# Changing a minibinder against a Pseudomonas DUF4376 domain-containing protein

The target is a DUF4376 domain-containing protein from Pseudomonas.

Target sequence: MNIYELINGIWTGNSKEVTPFDGRPLNWVRTDVEPPTLSGAEVARWTGEGWETLAESPPDPAPAPDWPALIATRRWLAETSGTTFGGMPIDTERDSQALLTGAVVAAMQDPAYSVRWKTSAGFVDLSSPQIIAVASAVRAYVQACFNREAELLDAVADGSITAEMLEEGWPA

Starting binder sequence: FDDPFDLVTNFAELYAATGGNPTKAQVQSFKDAAERLFRETDSRQDKYLFSLFIGLADKLLAR

The predicted pose of the binder on its target:
């Protein structure tokens, strides 16, 4: 009785005679089916029942993509791409978030507070309630980006992730 | 929430939901978070922003 060493289902050329009481390493197959005679670049593949001769070694499997890194990069792009509020373009970059932070504090203390706010379409005047509403919209947008990232990480964990999914489902 | 923007927007939403009348416990929770993050951050800008939050909270607690 023989065992045969496999790497990715391909016989390495190593074999060992064993008794029924001997252990079998995980990457070895026990069989009475003799491997075929191989010549040149030929290799033997285990089919589950016997051997298949291949003209040459199959290519190694491609490494899996680094999905968490690709997803984080795509999320950052969406997070910093801006959004709209009532038809007004709003920057969502981290510097804009910091400026909004100070404006929210002022707005919470003074209902008459207002600020001239720079947008990609020019300056607009924001009242105290509008400052708070804009900040809430930016926060909700950023949270939606992170929620999509979490969904994609779940797809990585369950093996359903695809490259097309990276470009889908981000907030507008 | 370690970010000044996240902290203040969450509190602003609570403030609006209470009609501008958060409980003293809610204001104290906001202040405690701001004080902790003030001590922990190495960012001069973030320290400034957290100090504004502490000032806001003190004003609300004094009502």
């Amino acid at each position: 009785m023989n065992i045969y060493e496999l790497i990715n289902g391909i016989w390495t050329g190593n074999s060992k005679e064993v008794t029924p009481f001997d252990g079998r390493p995980l990457n070895w197959v026990r069989t009475d089916v003799e491997p075929p005679t191989l010549s040149g670049a030929e290799v033997a593949r285990w089919t589950g029942e016997g051997w298949e001769t291949l003209a040459e070694s199959p290519p190694d499997p491609a490494p899996a993509p680094d999905w968490p890194a690709l997803i984080a990069t795509r999320r950052w792009l969406a997070e910093t791409s801006g959004t709209t509020f009532g038809g007004m373009p709003i920057d969502t970059e981290r510097d804009s978030q910091a400026l909004l932070t100070g404006a929210v504090v002022a707005a919470m203390q003074d209902p008459a507070y207002s600020v001239r706010w720079k947008t990609s379409a020019g300056f607009v005047d924001l009242s105290s309630p509008q400052i708070i509403a804009v900040a809430s919209a930016v926060r909700a947008y950023v949270q939606a980006c992170f929620n999509r990232e979490a969904e994609l990480l779940d797809a990585v964990a369950d093996g359903s992730i695809t490259a097309e999914m990276l470009e889908e489902g981000w907030p507008a | 929430f370690d970010d000044p923007f996240d902290l203040v927007t969450n509190f602003a939403e609570l403030y609006a939901a209470t009609g501008g009348n958060p409980t003293k416990a809610q204001v104290q929770s906001f202040k405690d978070a701001a004080e902790r993050l003030f001590r922990e951050t190495d960012s001069r800008q973030d320290k400034y922003l957290f100090s504004l939050f502490i000032g806001l909270a003190d004003k609300l607690l004094a009502r």

All structures and binding effects described here are computed predictions rather than measurements.

## 1. Lys59 to Thr

How should the mutant with binder Lys59 changed to Thr rank in predicted binding against the starting design, our first template? Level with it. Lys59, on helix 3, hydrogen-bonds to the target's Gln109, which the shorter threonine hardly reaches. That bond seems to contribute little, and the template stays as it is.

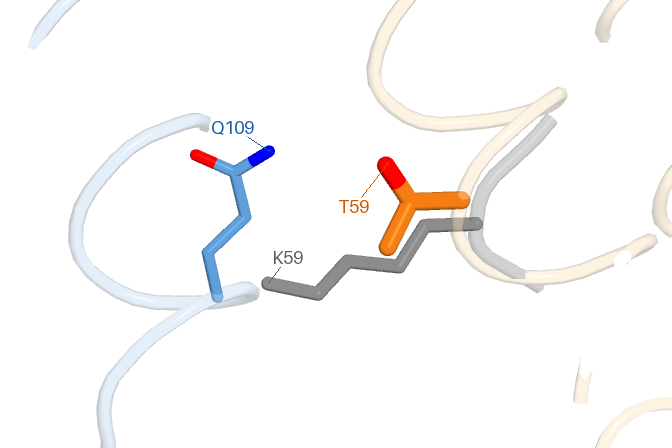
Lys59 to Thr beside target Gln109, with the old side chain gray, the new one orange and the target in blue. Only one of the repeated predictions is pictured each time, with dashes for its possible hydrogen bonds; the text counts only contacts that most of the models share.

## 2. Glu13 to Met and Leu49 to Ile

Is a mutant with Glu13 to Met and Leu49 to Ile predicted to bind worse? Yes, far worse. Position 13, on helix 1, only grazes target Ser136 with either residue. On helix 3, Leu49 rests against target Thr101, whereas isoleucine merely brushes Thr101 and Gly102. The binder's Phe5, Tyr15 and Phe53 also lose packing. Isoleucine branches close to the backbone and may fit poorly here, though the paired changes prevent assigning blame. Neither is kept.

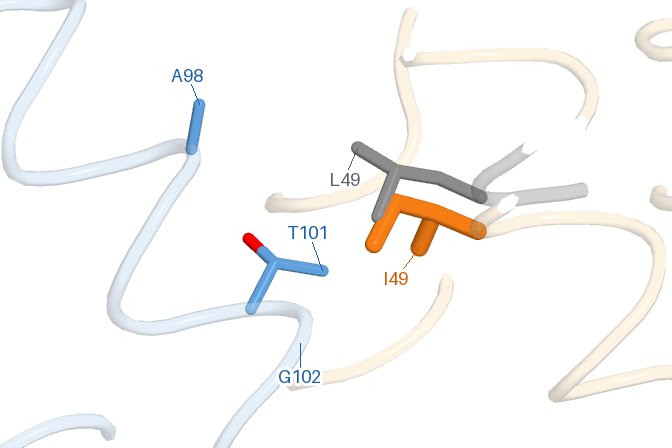
Leu49 to Ile with target Ala98, Thr101 and Gly102.

## 3. Leu49 to Thr

Up, down, or flat: predicted binding after Leu49 to Thr? Down. Threonine still meets target Thr101, but binder Asp6 loses its salt bridge to target Arg139, and binder Phe53 stops packing against target Thr101 and Val105. Threonine shares isoleucine's branch at the beta carbon, suggesting that this shape unsettles the interface. Leu49 stays.

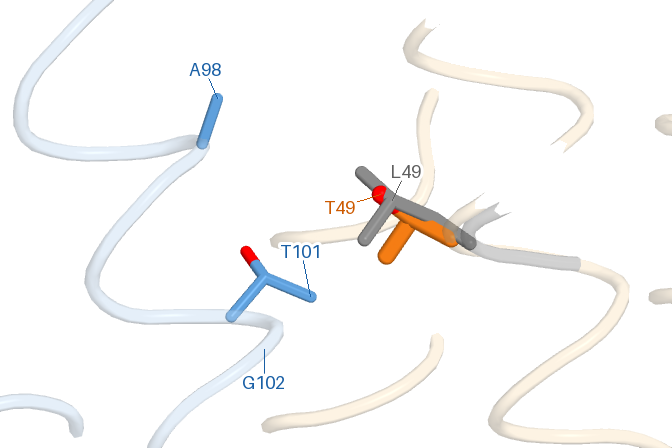
Leu49 to Thr with target Ala98, Thr101 and Gly102.

## 4. Thr9 to Trp and Leu56 to Met

Suppose Thr9 to Trp and Leu56 to Met are both present. Is a poorer binder predicted? Yes, a poorer one. On helix 1, tryptophan keeps threonine's contacts with target Ala135 and Arg139 and adds Ile132 and Ser136. On helix 3, methionine adds target Val105 to Met108 and Gln109. However, binder Phe5 loses its packing against target Gln97, Leu100 and Ala135. The bulky tryptophan may displace it, although neither change is tested alone. Both are dropped.

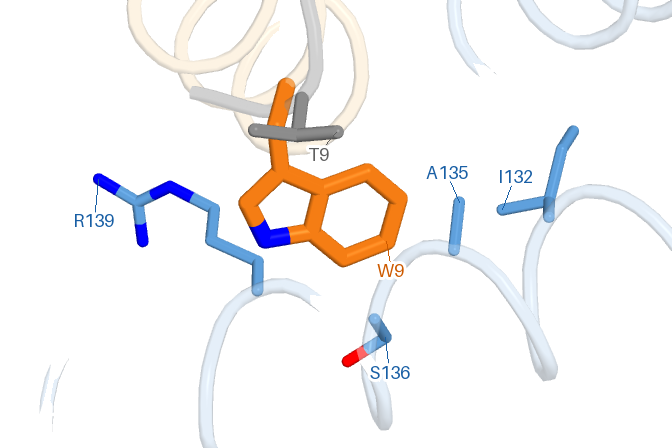
Thr9 to Trp with target Ile132, Ala135, Ser136 and Arg139.

## 5. Thr9 to Val

Where should the Thr9 to Val mutant rank against the template in predicted binding? Above it. Valine lies against the same target residues, Ala135 and Arg139. It is about threonine's size but has a methyl in place of the hydroxyl, which probably suits the alanine and the hydrocarbon stretch of the arginine. Val9 joins the template.

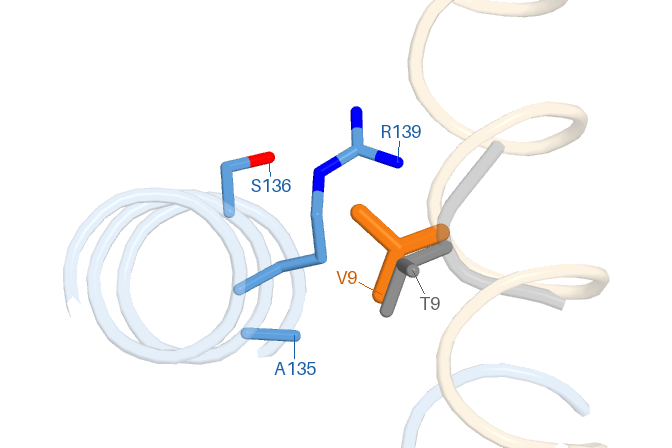
Thr9 to Val with target Ala135, Ser136 and Arg139.

## 6. Tyr15 to Leu and Phe53 to Met

Are Tyr15 to Leu and Phe53 to Met together going to worsen predicted binding? Yes, they worsen it. Leucine on helix 1 keeps tyrosine's contact with target Met108, while methionine on helix 3 keeps target Val105 but gives up Thr101. Hydrogen bonds from binder Asn10 to target Arg139 and from binder Lys59 to target Gln109 also vanish. The helices may sit differently, with either change responsible, and the template is unchanged.

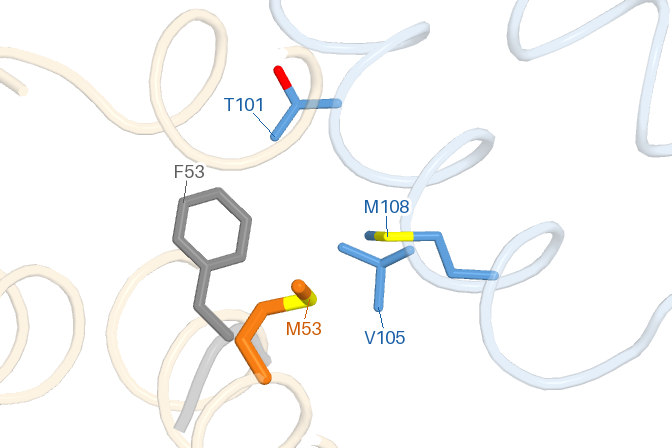
Phe53 to Met with target Thr101, Val105 and Met108.

## 7. Asn10 to Gln

Does predicted binding go up, go down, or stay flat after Asn10 to Gln? It stays flat. Asn10, on helix 1, hydrogen-bonds to target Arg139, and the longer glutamine leans against that residue instead. The bond appears dispensable, and the template keeps Asn10.

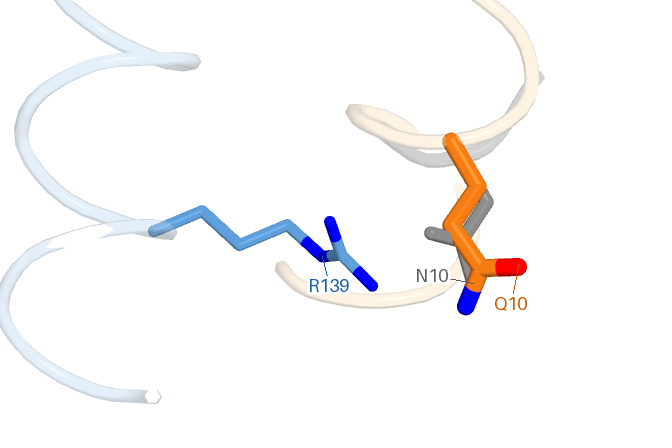
Asn10 to Gln beside target Arg139.

## 8. Tyr15 to Thr

Suppose we change Tyr15 to Thr. Do we expect a poorer binder? No, one predicted to be about as good as before. The much smaller threonine still reaches target Met108, so the aromatic ring seems unnecessary for that contact. With nothing gained, Tyr15 remains.

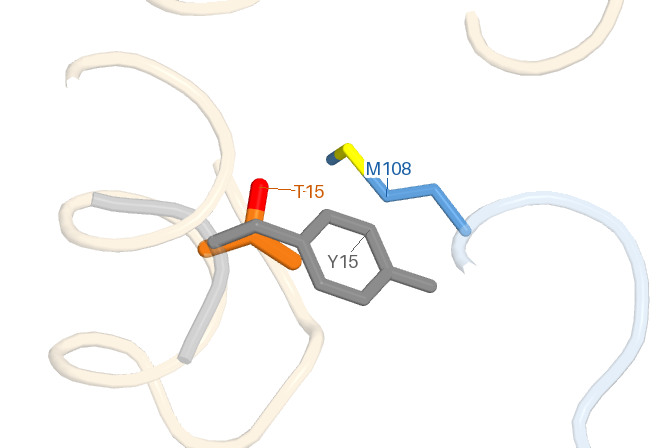
Tyr15 to Thr beside target Met108.

## 9. Asn10 to Ser

How does the Asn10 to Ser mutant rank against the template in computed binding? Level with it. Serine preserves the hydrogen bond to target Arg139. Since asparagine, glutamine and serine fare alike, this position appears tolerant of different polar side chains. Asn10 stays.

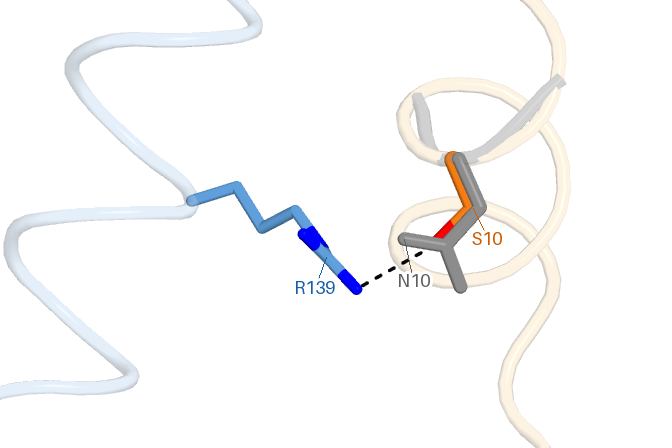
Asn10 to Ser beside target Arg139.

## 10. Ala16 to Val

Is the Ala16 to Val mutant predicted to bind worse? No, better. Ala16, on helix 1, has no lasting contact with the target, but valine reaches the target's Ile132. Binder Val8 also gains target Val105, while binder Asn10 loses its hydrogen bond and Phe53 its packing. The new hydrophobic contacts plausibly outweigh those losses, and Val16 is carried forward.

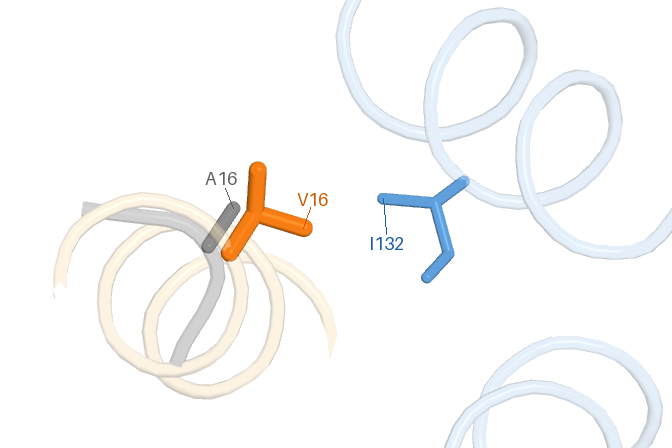
Ala16 to Val beside target Ile132.

## 11. Asp2 to Arg and Phe30 to Tyr

Up, down, or flat: modelled binding after Asp2 to Arg and Phe30 to Tyr? Up. Asp2, in the binder's opening loop, makes no stable contact, whereas arginine hydrogen-bonds to target Gln143 and lies against Phe146. Binder Asp6 also gains a backbone hydrogen bond to target Arg139. Position 30, on helix 2, stays out of the interface with either residue. Arginine's long reach is the likelier explanation, but no mutant separates the changes. Both enter the template.

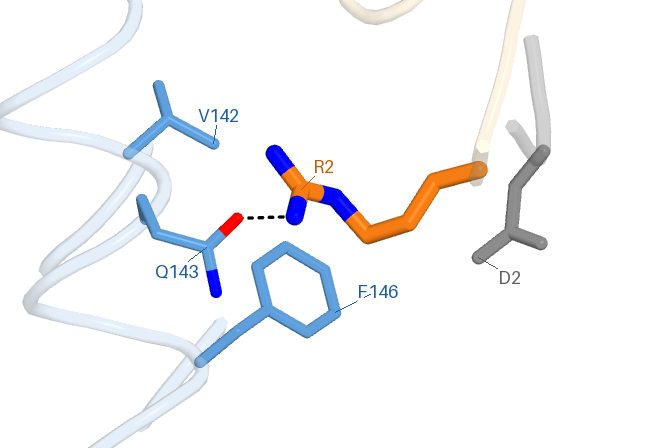
Asp2 to Arg with target Val142, Gln143 and Phe146.

## 12. Phe53 to Ala

Suppose Phe53 is trimmed to Ala. Does the binder become poorer in the prediction? No, it is about as good. In this template Phe53 only skims target Val105, so there is probably little to lose. Alanine makes no consistent contact, and the binder's neighboring Leu52 takes up packing against Val105. The template retains Phe53.

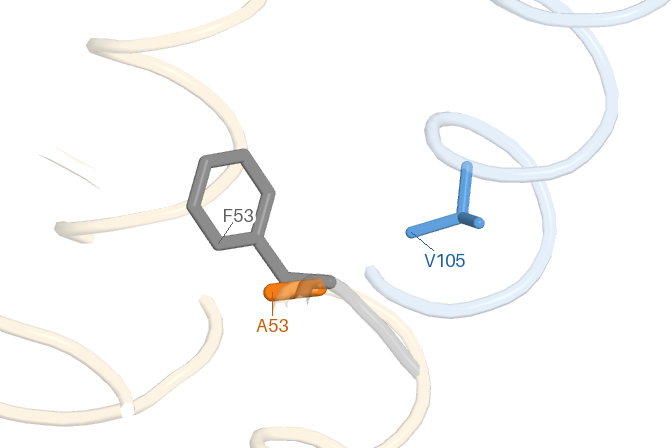
Phe53 to Ala beside target Val105.

## 13. Asp6 to Glu and Asn10 to Ser

Where does a mutant with Asp6 to Glu and Asn10 to Ser rank in predicted binding? Level with the template. Asp6, on helix 1, holds target Arg139 through a salt bridge and a backbone hydrogen bond, and Asn10 rests against the same arginine. Glutamate only brushes target Arg139 and Gln143, and serine scarcely meets Arg139. The contacts do not explain why these losses cost so little. Neither change is kept.

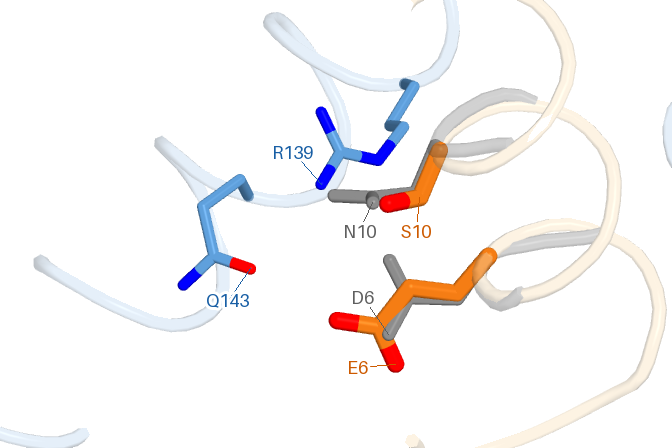
Asp6 to Glu and Asn10 to Ser with target Arg139 and Gln143.

## 14. Leu56 to Phe

Is the Leu56 to Phe mutant expected to bind worse? No, about equally. Leucine covers target Val105, Met108 and Gln109, and phenylalanine keeps the latter two. This patch seems to accept more than one hydrophobic shape. Leu56 stays.

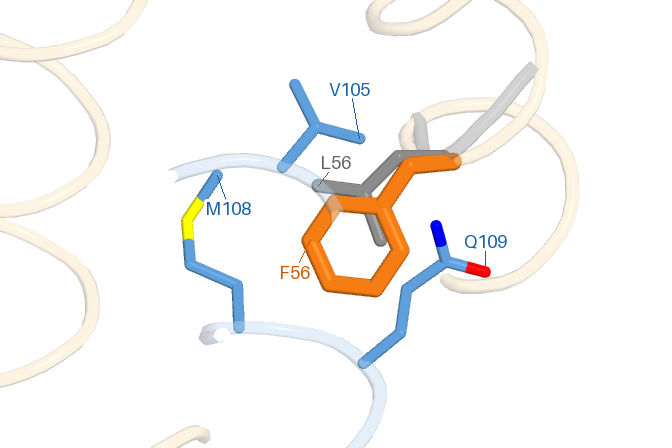
Leu56 to Phe with target Val105, Met108 and Gln109.

## 15. Leu49 to Met

Is predicted binding up, down, or flat after Leu49 to Met? Flat. Leucine now contacts target Ala98 and Thr101, and methionine keeps only Thr101. Like leucine, methionine is hydrophobic and unbranched at the beta carbon, which may explain why it is tolerated where threonine is not. The template keeps Leu49.

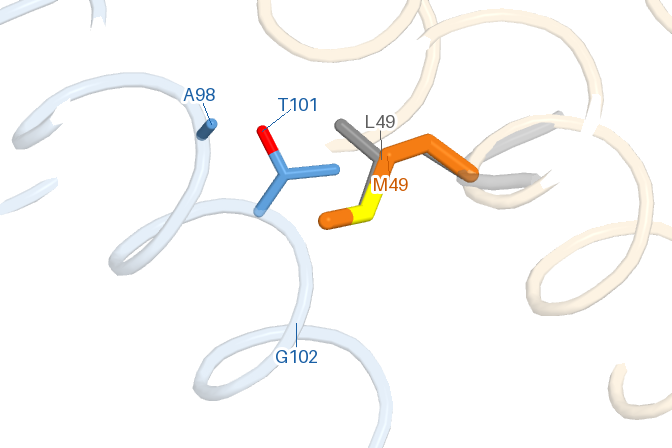
Leu49 to Met with target Ala98, Thr101 and Gly102.

## 16. Phe5 to Gln and Val9 to Asp

Suppose Phe5 to Gln and Val9 to Asp are both present. Is a poorer binder predicted? Yes, a far poorer one. Phe5, on helix 1, nestles among target Gln97, Leu100, Ala135, Val138 and Arg139, while glutamine makes only glancing contacts. Aspartate at position 9 keeps target Arg139 but loses Ala135, and binder Asp6, Asn10 and Glu13 lose contacts too. Polar groups probably suit this largely hydrophobic surface badly, though each change's share is unknown. Both are dropped.

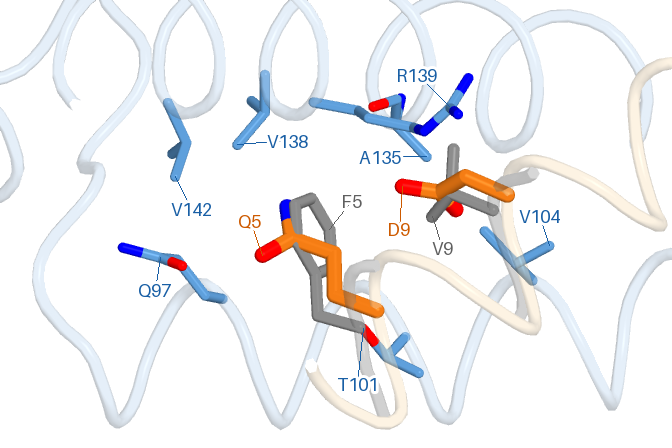
Phe5 to Gln and Val9 to Asp with target residues including Gln97, Ala135, Val138 and Arg139.

## The resulting design and what the target wants

The best design overall is mutant 11, which carries Asp2 to Arg, Thr9 to Val, Ala16 to Val and Phe30 to Tyr. Its predicted binding is far better than the starting design's, and its interface is modelled with confidence.

Final binder sequence: FRDPFDLVVNFAELYVATGGNPTKAQVQSYKDAAERLFRETDSRQDKYLFSLFIGLADKLLAR

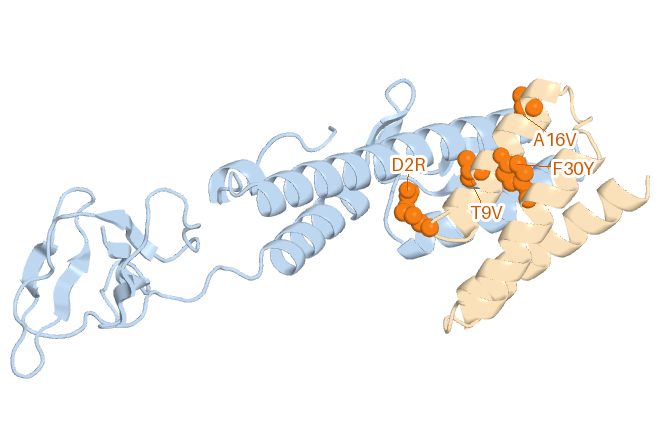
The final complex, with the target pale blue, the binder pale orange and the side chains that differ from the start as orange spheres.

The predictions favor a hydrophobic face on binder helix 1, laid against the target's helices. Phe5 sits by target Leu100, Ala135 and Val138, Val8 by target Thr101, Val104 and Val105, and Phe11, Ala12 and Tyr15 around target Met108. The clearest preferences are for compact, nonpolar valines at binder positions 9 and 16, against target Ala135 and Ile132 respectively. Arginine at position 2 extends the interface to target Gln143 and Phe146, although its benefit is seen only alongside Tyr30.

On binder helix 3, the predictions favor leucine or methionine at position 49, against target Thr101, and accept leucine or phenylalanine at 56. Binder positions 6, 10, 15 and 59 tolerate some substitution, and 53 accepts alanine once its contact has faded.

The choices to avoid are threonine at position 49 and, on the less certain evidence of paired changes, isoleucine at 49, glutamine at 5, and bulky tryptophan or charged aspartate at 9.